The target is the HTH-type transcriptional regulator sinR from Bacteroidota.

Target sequence: MKDNTIFKISSRIKEIRKGKGITIQDLADRAGVSKGLISQVENNRTVPSLLVLINIIGALEIDLTEFFKGFTSDGDLGPVIVRRKEQYEPFEKEHALGFMYRRIFTTSIVNSTMDIVLLELEPDANRPMVTTEAFEYKYILAGEVEYIFENEIIHLKEGDSILFDGRLSHSPRNSGAHKASMLIVYFFEQDKA

Starting minibinder sequence: MSALEQLLEYARKGRYIEGARKSREAIMEDPEEALRILEEAKRALIREDRRNPALRLYVAYVMYQIEYAKYVREALRRAQ

The two are predicted to dock like this:
């Protein structure tokens, strides 16, 4: 999937304008440009110079830093992405005591968003059954993990892996005596408009 | 150092408005050379910590100017 910078910008201008109740005519007047130019920019029919873009953003009464928040992803800058373990970002999920998550990176590939996570499970860690709108690949890096599905329990040891449709109700648990860890790859389908 | 390279240094230091008008002119004068310069600036960013807030606007600046330069190149091709 191509990451279209111009589409992101056009969509963000339209989103902010509508969210603030600003008409196309009002925005044009504030930015010192024609109503036609604003319409063309919002619909990806023209690419304004950076100066014109800055004037439009100013007319939306949002600073440049906030406008471009979340603009860069690791995949936007090239085909090779390197993440060092010091760059991993911890995060938490509700109802997941003993689950220590670290996000490695998230990127778009073709018709999917790929999210890669390192998960560590303390001894006896478990959680309620869940579903996820994604396919999930898990590789056991250390220890042992049981994956509970409605009709079966699958035991995975170090070096084992599993791929499953996350829409199936599932839950991992660590019933072993030692910490377990696994690499997780989520494949989310892109929204179909 | 070309005019566009100087304008990229201003943008990296957060001085976007000062260079924005002149960068348009540099890109329109030679969009192919502008693309080479901008793509090199983009490649250099691979080695940076891109979650650094100080770089966020600079990355956006470089990526937008690449798309603008491509647009100008295509417009000039059609005028031929």
């Amino acid at each position: 999937m191509k990451d279209n910078t111009i589409f992101k910008i056009s969509s963000r201008i339209k989103e902010i304008r509508k969210g603030k109740g600003i008409t196309i005519q009002d925005l044009a007047d504030r930015a010192g440009v024609s109503k036609g130019l604003i319409s063309q920019v919002e619909n990806n029919r023209t690419v304004p110079s950076l100066l014109v873009l800055i004037n439009i953003i100013g007319a939306l009464e949002i600073d440049l830093t906030e406008f471009f928040k979340g603009f860069t992803s690791d995949g936007d800058l090239g085909p090779v992405i390197v993440r060092r373990k010091e760059q991993y970002e911890p995060f938490e999920k509700e109802h997941a005591l003993g689950f220590m998550y670290r996000r490695i990176f998230t990127t778009s590939i073709v018709n999917s968003t790929m999210d890669i996570v390192l998960l560590e499970l303390e001894p006896d860690a478990n959680r309620p059954m869940v579903t996820t709108e994604a396919f999930e690949y898990k590789y056991i890096l250390a220890g042992e993990v049981e994956y509970i599905f409605e009709n079966e329990i699958i035991h995975l040891k170090e070096g084992d892996s599993i791929l499953f449709d996350g829409r199936l109700s599932h839950s991992p648990r660590n019933s072993g005596a030692h910490k377990a860890s696994m690499l997780i790859v989520y494949f989310f389908e892109q929204d179909k408009a | 150092m070309s005019a566009l390279e100087q304008l990229l240094e201003y943008a990296r230091k957060g001085r976007y408005i000062e260079g924005a008008r002149k960068s348009r002119e540099a890109i329109m004068e030679d969009p192919e050379e502008a693309l080479r310069i901008l793509e090199e600036a983009k490649r250099a960013l691979i080695r940076e910590d891109r979650r650094n807030p100080a770089l966020r606007l600079y990355v956006a600046y470089v990526m937008y100017q690449i798309e603008y330069a491509k647009y100008v190149r295509e417009a000039l091709r059609r005028a031929q």

Every structure and binding effect described here is a computational prediction, not a measurement.

The binder with Y61V should bind the target more avidly than the starting sequence. Tyrosine and valine at this helix 4 position both lie against target L50, but the pose shifts. A smaller aliphatic side chain may let the helix settle more comfortably. Y61V becomes part of the parent sequence, the best design so far.

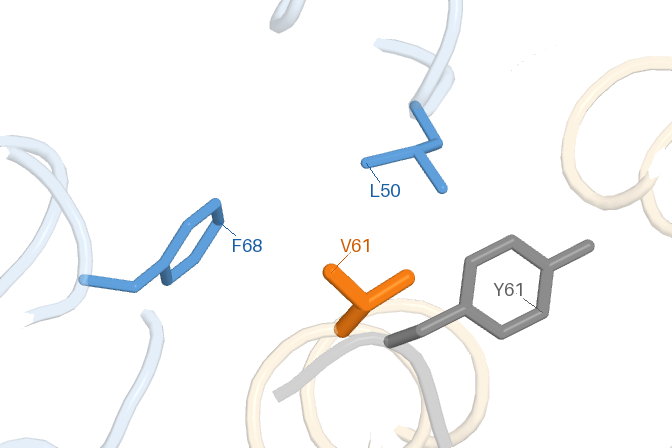
Y61V beside target L50 and F68, with the old side chain gray, the new one orange and target residues blue. The close-ups each come from a single predicted structure, whose polar contacts are dashed; a bond that most other predictions lack is treated as absent in the text.

By the model's reckoning, the R56N variant is about as good a binder as the parent sequence. On helix 4, arginine only grazes target T72 and D74, whereas asparagine hydrogen-bonds to T72 in a shifted pose. The new bond brings no evident net gain, so R56 stays.

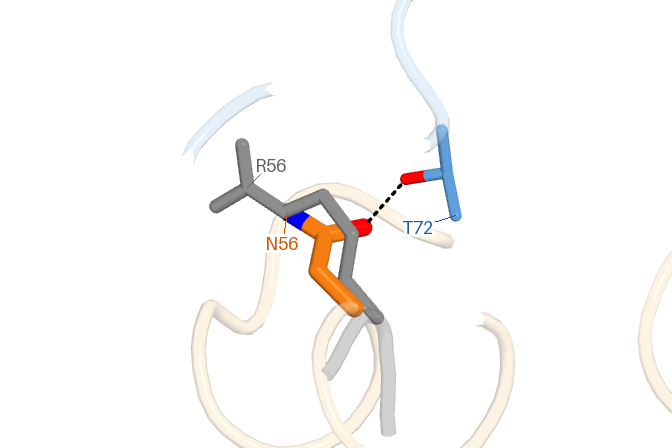
R56N with target T72.

The E18K+P53A variant's predicted affinity decreases sharply, and it has no reliable placement on the target. Neither binder E18 (helix 2) nor P53 (helix 4) holds a steady target contact in the parent sequence, so contacts do not explain the drop. Charge reversal or loss of proline's backbone constraint could be responsible. Both substitutions are dropped.

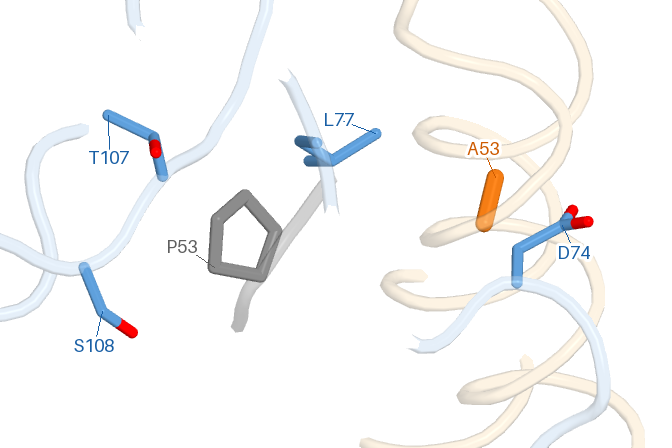
P53A laid onto the parent pose, near target D74, L77, T107 and S108.

Y71I is a probable impairment to binding. The helix 4 tyrosine hydrogen-bonds to target T46 and rests on V47, and isoleucine keeps only the V47 contact. Binder V61 picks up target F68, but that does not compensate. The loss could reflect either the ring or its hydroxyl, and Y71 stays.

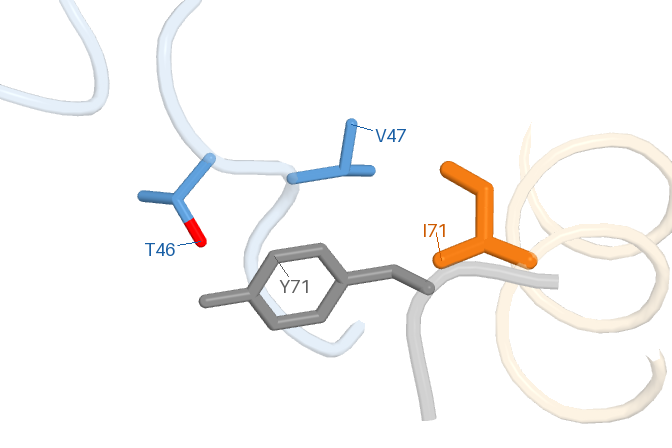
Y71I with target T46 and V47.

Y68L, also on helix 4, is predicted to strongly disfavor binding. The tyrosine covers target loop residues V47, P48 and S49, while the leucine variant yields no convincing complex and is rejected. A broad, flat ring probably fits this proline-containing stretch in a way that a branched side chain cannot.

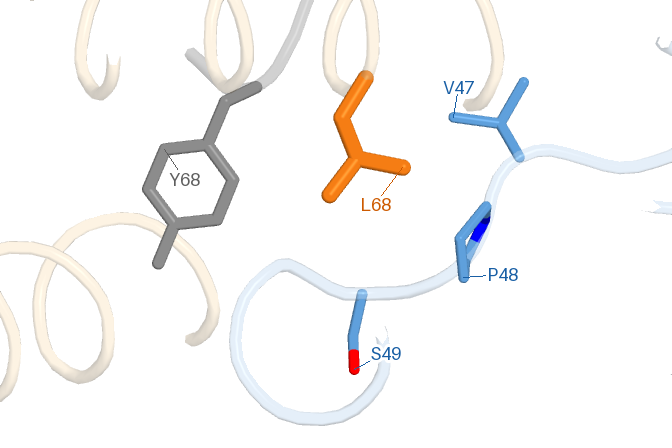
Y68L with target V47, P48 and S49.

The binder with Y64T should bind far less avidly than the parent sequence. From helix 4, Y64 reaches target I6, I9, V47, L50 and L53 and hydrogen-bonds to the backbone of P48. With threonine, no dependable pose emerges. It is presumably too short to fill this hydrophobic pocket or reach that backbone, and Y64 is kept.

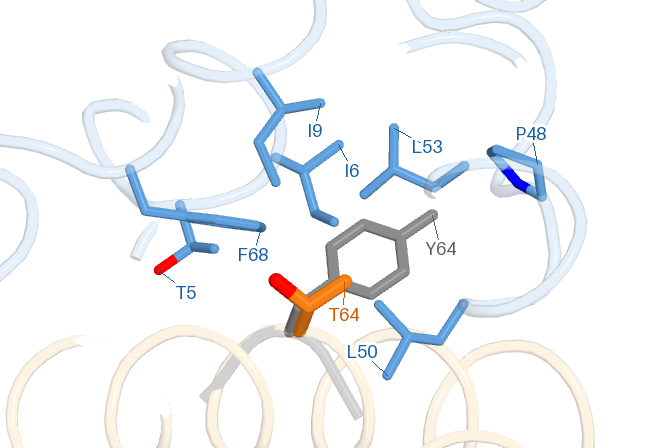
Y64T laid onto the parent pose, among target T5, I6, I9, P48, L50, L53 and F68.

The model rates the A54Y variant a weaker binder than the parent sequence. Neither residue at this helix 4 position touches the target consistently. Binder R56 even gains hydrogen bonds to target T72 and a salt bridge with D74, so the contacts leave the decline unexplained. A54 stays.

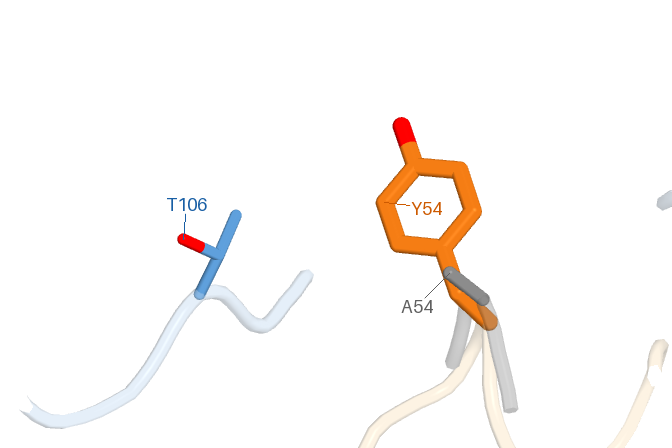
A54Y near target T106.

The K13Q+Y64F variant's computed affinity falls steeply, leaving no trustworthy pose, and the pair is discarded. Binder K13, on helix 1, has no stable target contact, whereas phenylalanine at 64 removes the hydroxyl that bonds to the target's P48 backbone. That bond is the likelier cause, although K13Q cannot be cleared without a separate test.

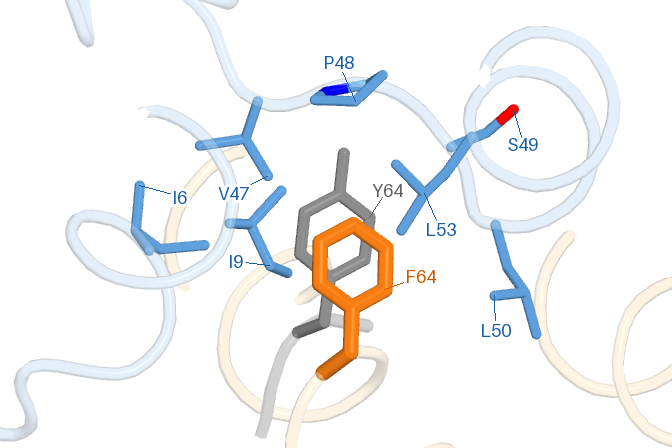
Y64F among target I6, I9, V47, P48, S49, L50 and L53.

R24D is a probable improvement in binding. On helix 2, arginine leans against target S49 and L51. Aspartate contacts S49 and L50 and hydrogen-bonds to the backbone of L50 and L51. These leucines begin a target helix, where exposed backbone NH groups are natural partners for a carboxylate, which may explain its advantage over a long, positive side chain. R24D joins the parent sequence.

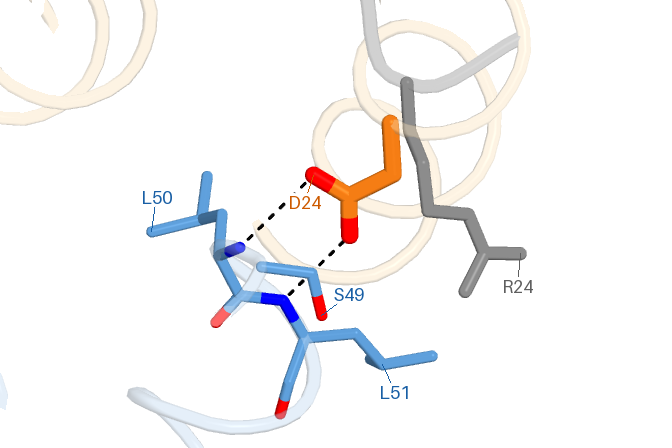
R24D with target S49, L50 and L51.

G19F+V61L is predicted to favor binding. On helix 2, phenylalanine reaches target L50 where glycine has no steady contact, and leucine at 61 touches target F68 as well as L50. Binder Y16 also gains target I54, and binder R56 gains target L77. Fuller hydrophobic coverage plausibly accounts for the gain, though neither substitution can take sole credit. Both are carried forward.

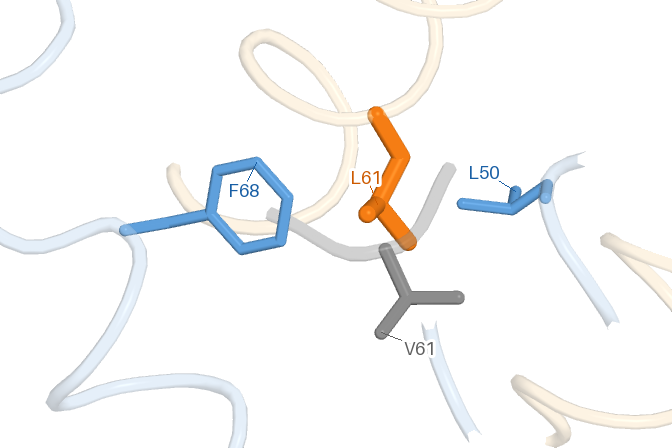
V61L with target L50 and F68.

The binder with I46E+R50W should bind about as avidly as the parent sequence. On helix 3, glutamate gives up isoleucine's contact with target L77, while tryptophan meets target K93 from a previously unengaged position. The pose shifts, with binder P53 gaining target T106 and binder R56 losing L77. These changes may cancel, and the pair is not adopted.

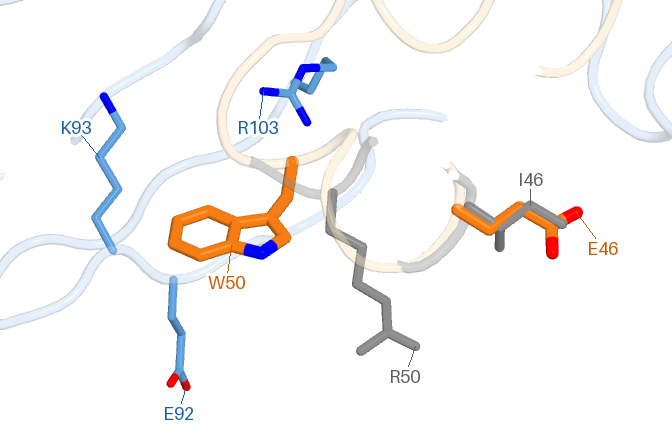
R50W and I46E with target E92, K93 and R103.

As modelled, the F19W+Y71F variant is roughly as good a binder as the parent sequence, which stays unchanged. Tryptophan still meets target L50, and binder M63 gains target T72. Phenylalanine at 71 loses the hydrogen bond but remains against target T46 and V47. Set beside Y71I, this suggests that the ring matters more than the hydroxyl, although F19W could be masking a cost.

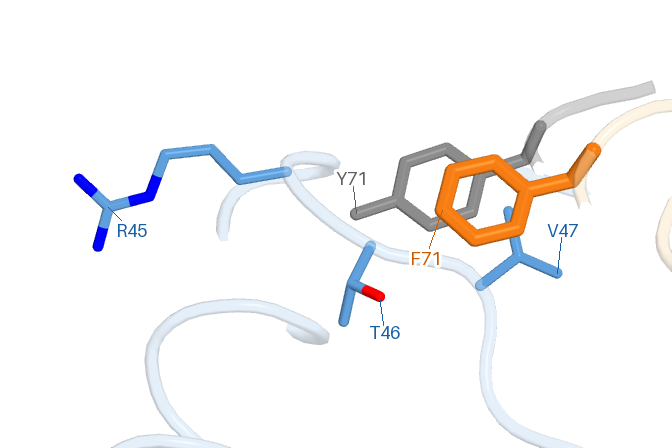
Y71F with target R45, T46 and V47.

The R21H variant's predicted affinity is essentially maintained. Both side chains touch target L51 from helix 2, so this contact appears not to need arginine's length or full positive charge. With no clear gain, R21 stays.

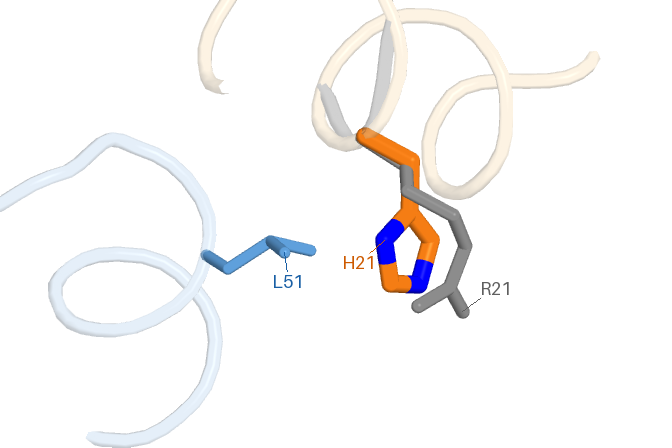
R21H with target L51.

R56F is a probable wash for binding. Arginine now lies against target L77, and phenylalanine meets target T65 instead. Together with R56N, this points to a tolerant position where one contact can replace another. The substitution is not kept.

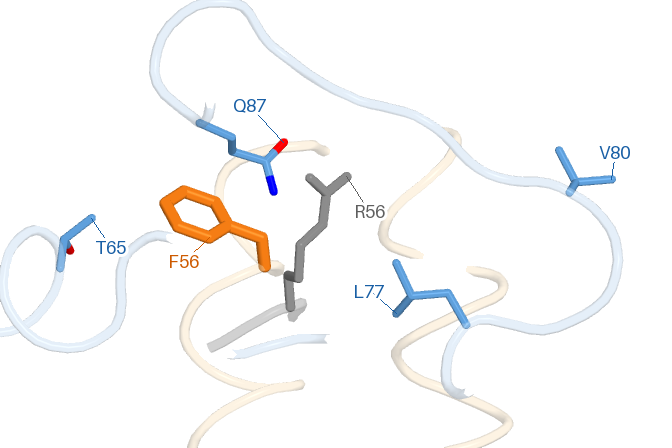
R56F with target T65, L77, V80 and Q87.

L61I is expected to have a roughly neutral influence on binding. Isoleucine keeps leucine's contacts with target L50 and F68, although binder R21 loses target L51. This hydrophobic patch seems to accept either branching pattern, and L61 remains.

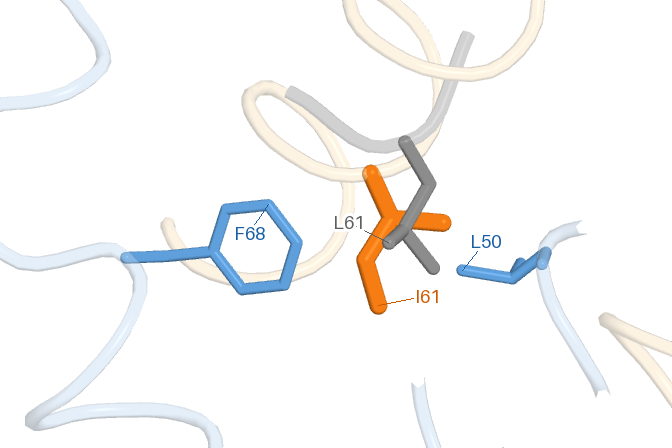
L61I with target L50 and F68.

The binder with F19I should bind less avidly than the parent sequence. Isoleucine fails to hold phenylalanine's contact with target L50, and the pose shifts. Binder Y16 loses target I54 and L64, and binder A20 loses L50. Since the tryptophan-bearing variant holds up, the reach of an aromatic side chain probably helps seat helix 2. F19 stays.

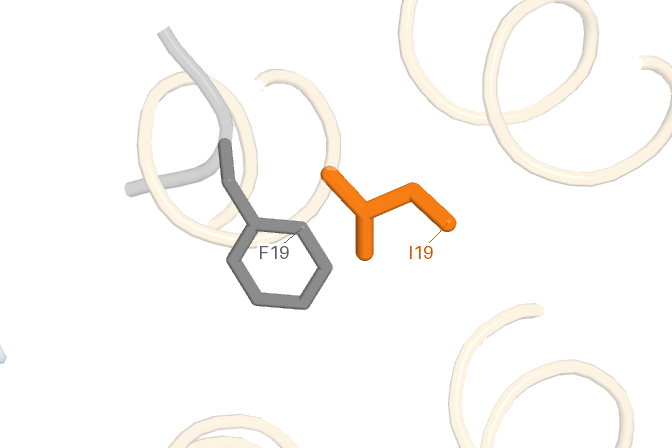
F19I, with the old binder laid onto the new pose and no target residue near enough to draw.

By the model's estimate, the D24H+I46F variant binds about as well as the parent sequence. Histidine merely brushes target S49 and loses aspartate's backbone hydrogen bonds, while phenylalanine keeps the contact with target L77. Binder Y64 and Y71 also lose packing against target V47 and T46, respectively. The contacts do not explain the tie: I46F may compensate, or removing arginine may be much of the benefit of R24D. Neither substitution is retained.

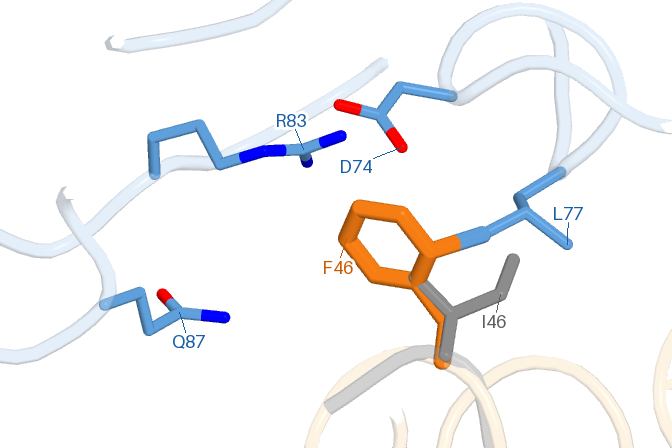
I46F with target D74, L77, R83 and Q87.

The best design overall is G19F+R24D+Y61L relative to the start, with position 61 passing through valine. It is predicted to bind far better than the starting sequence, through a confidently modelled interface.

Final sequence: MSALEQLLEYARKGRYIEFARKSDEAIMEDPEEALRILEEAKRALIREDRRNPALRLYVALVMYQIEYAKYVREALRRAQ

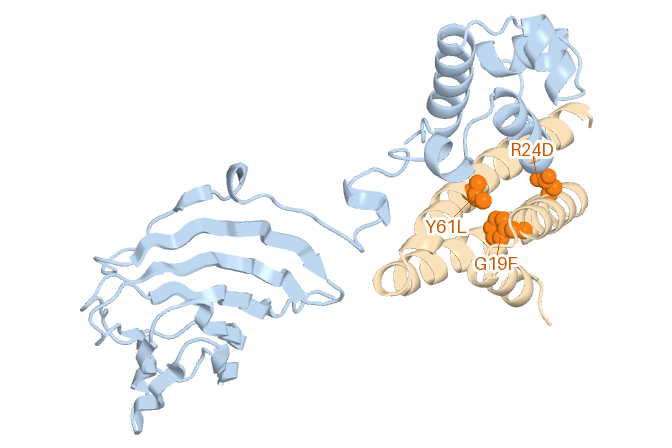
The final complex, with the target pale blue, the binder pale orange and the side chains of G19F, R24D and Y61L as orange spheres.

The predictions favor a binder that lays aromatic residues from helix 4 along the target's T46 to S49 loop and the adjoining pocket. Binder Y64 fills that pocket and probably needs its hydroxyl, Y68 covers the loop around target P48, and position 71 appears to accept tyrosine or phenylalanine. Around target L50, they favor an aromatic residue at binder position 19 and leucine or isoleucine at 61, which also reaches target F68. At binder position 24, aspartate suits the start of the target helix better than arginine, though its hydrogen bonds may be dispensable.

Binder positions 21 and 56 tolerate the substitutions tried, as do 46 and 50 in combination. The predictions argue against replacing the rings at 19, 64, 68 or 71 with smaller nonaromatic side chains. They also disfavor A54Y and E18K+P53A, so a position without a steady target contact should not be assumed free to change.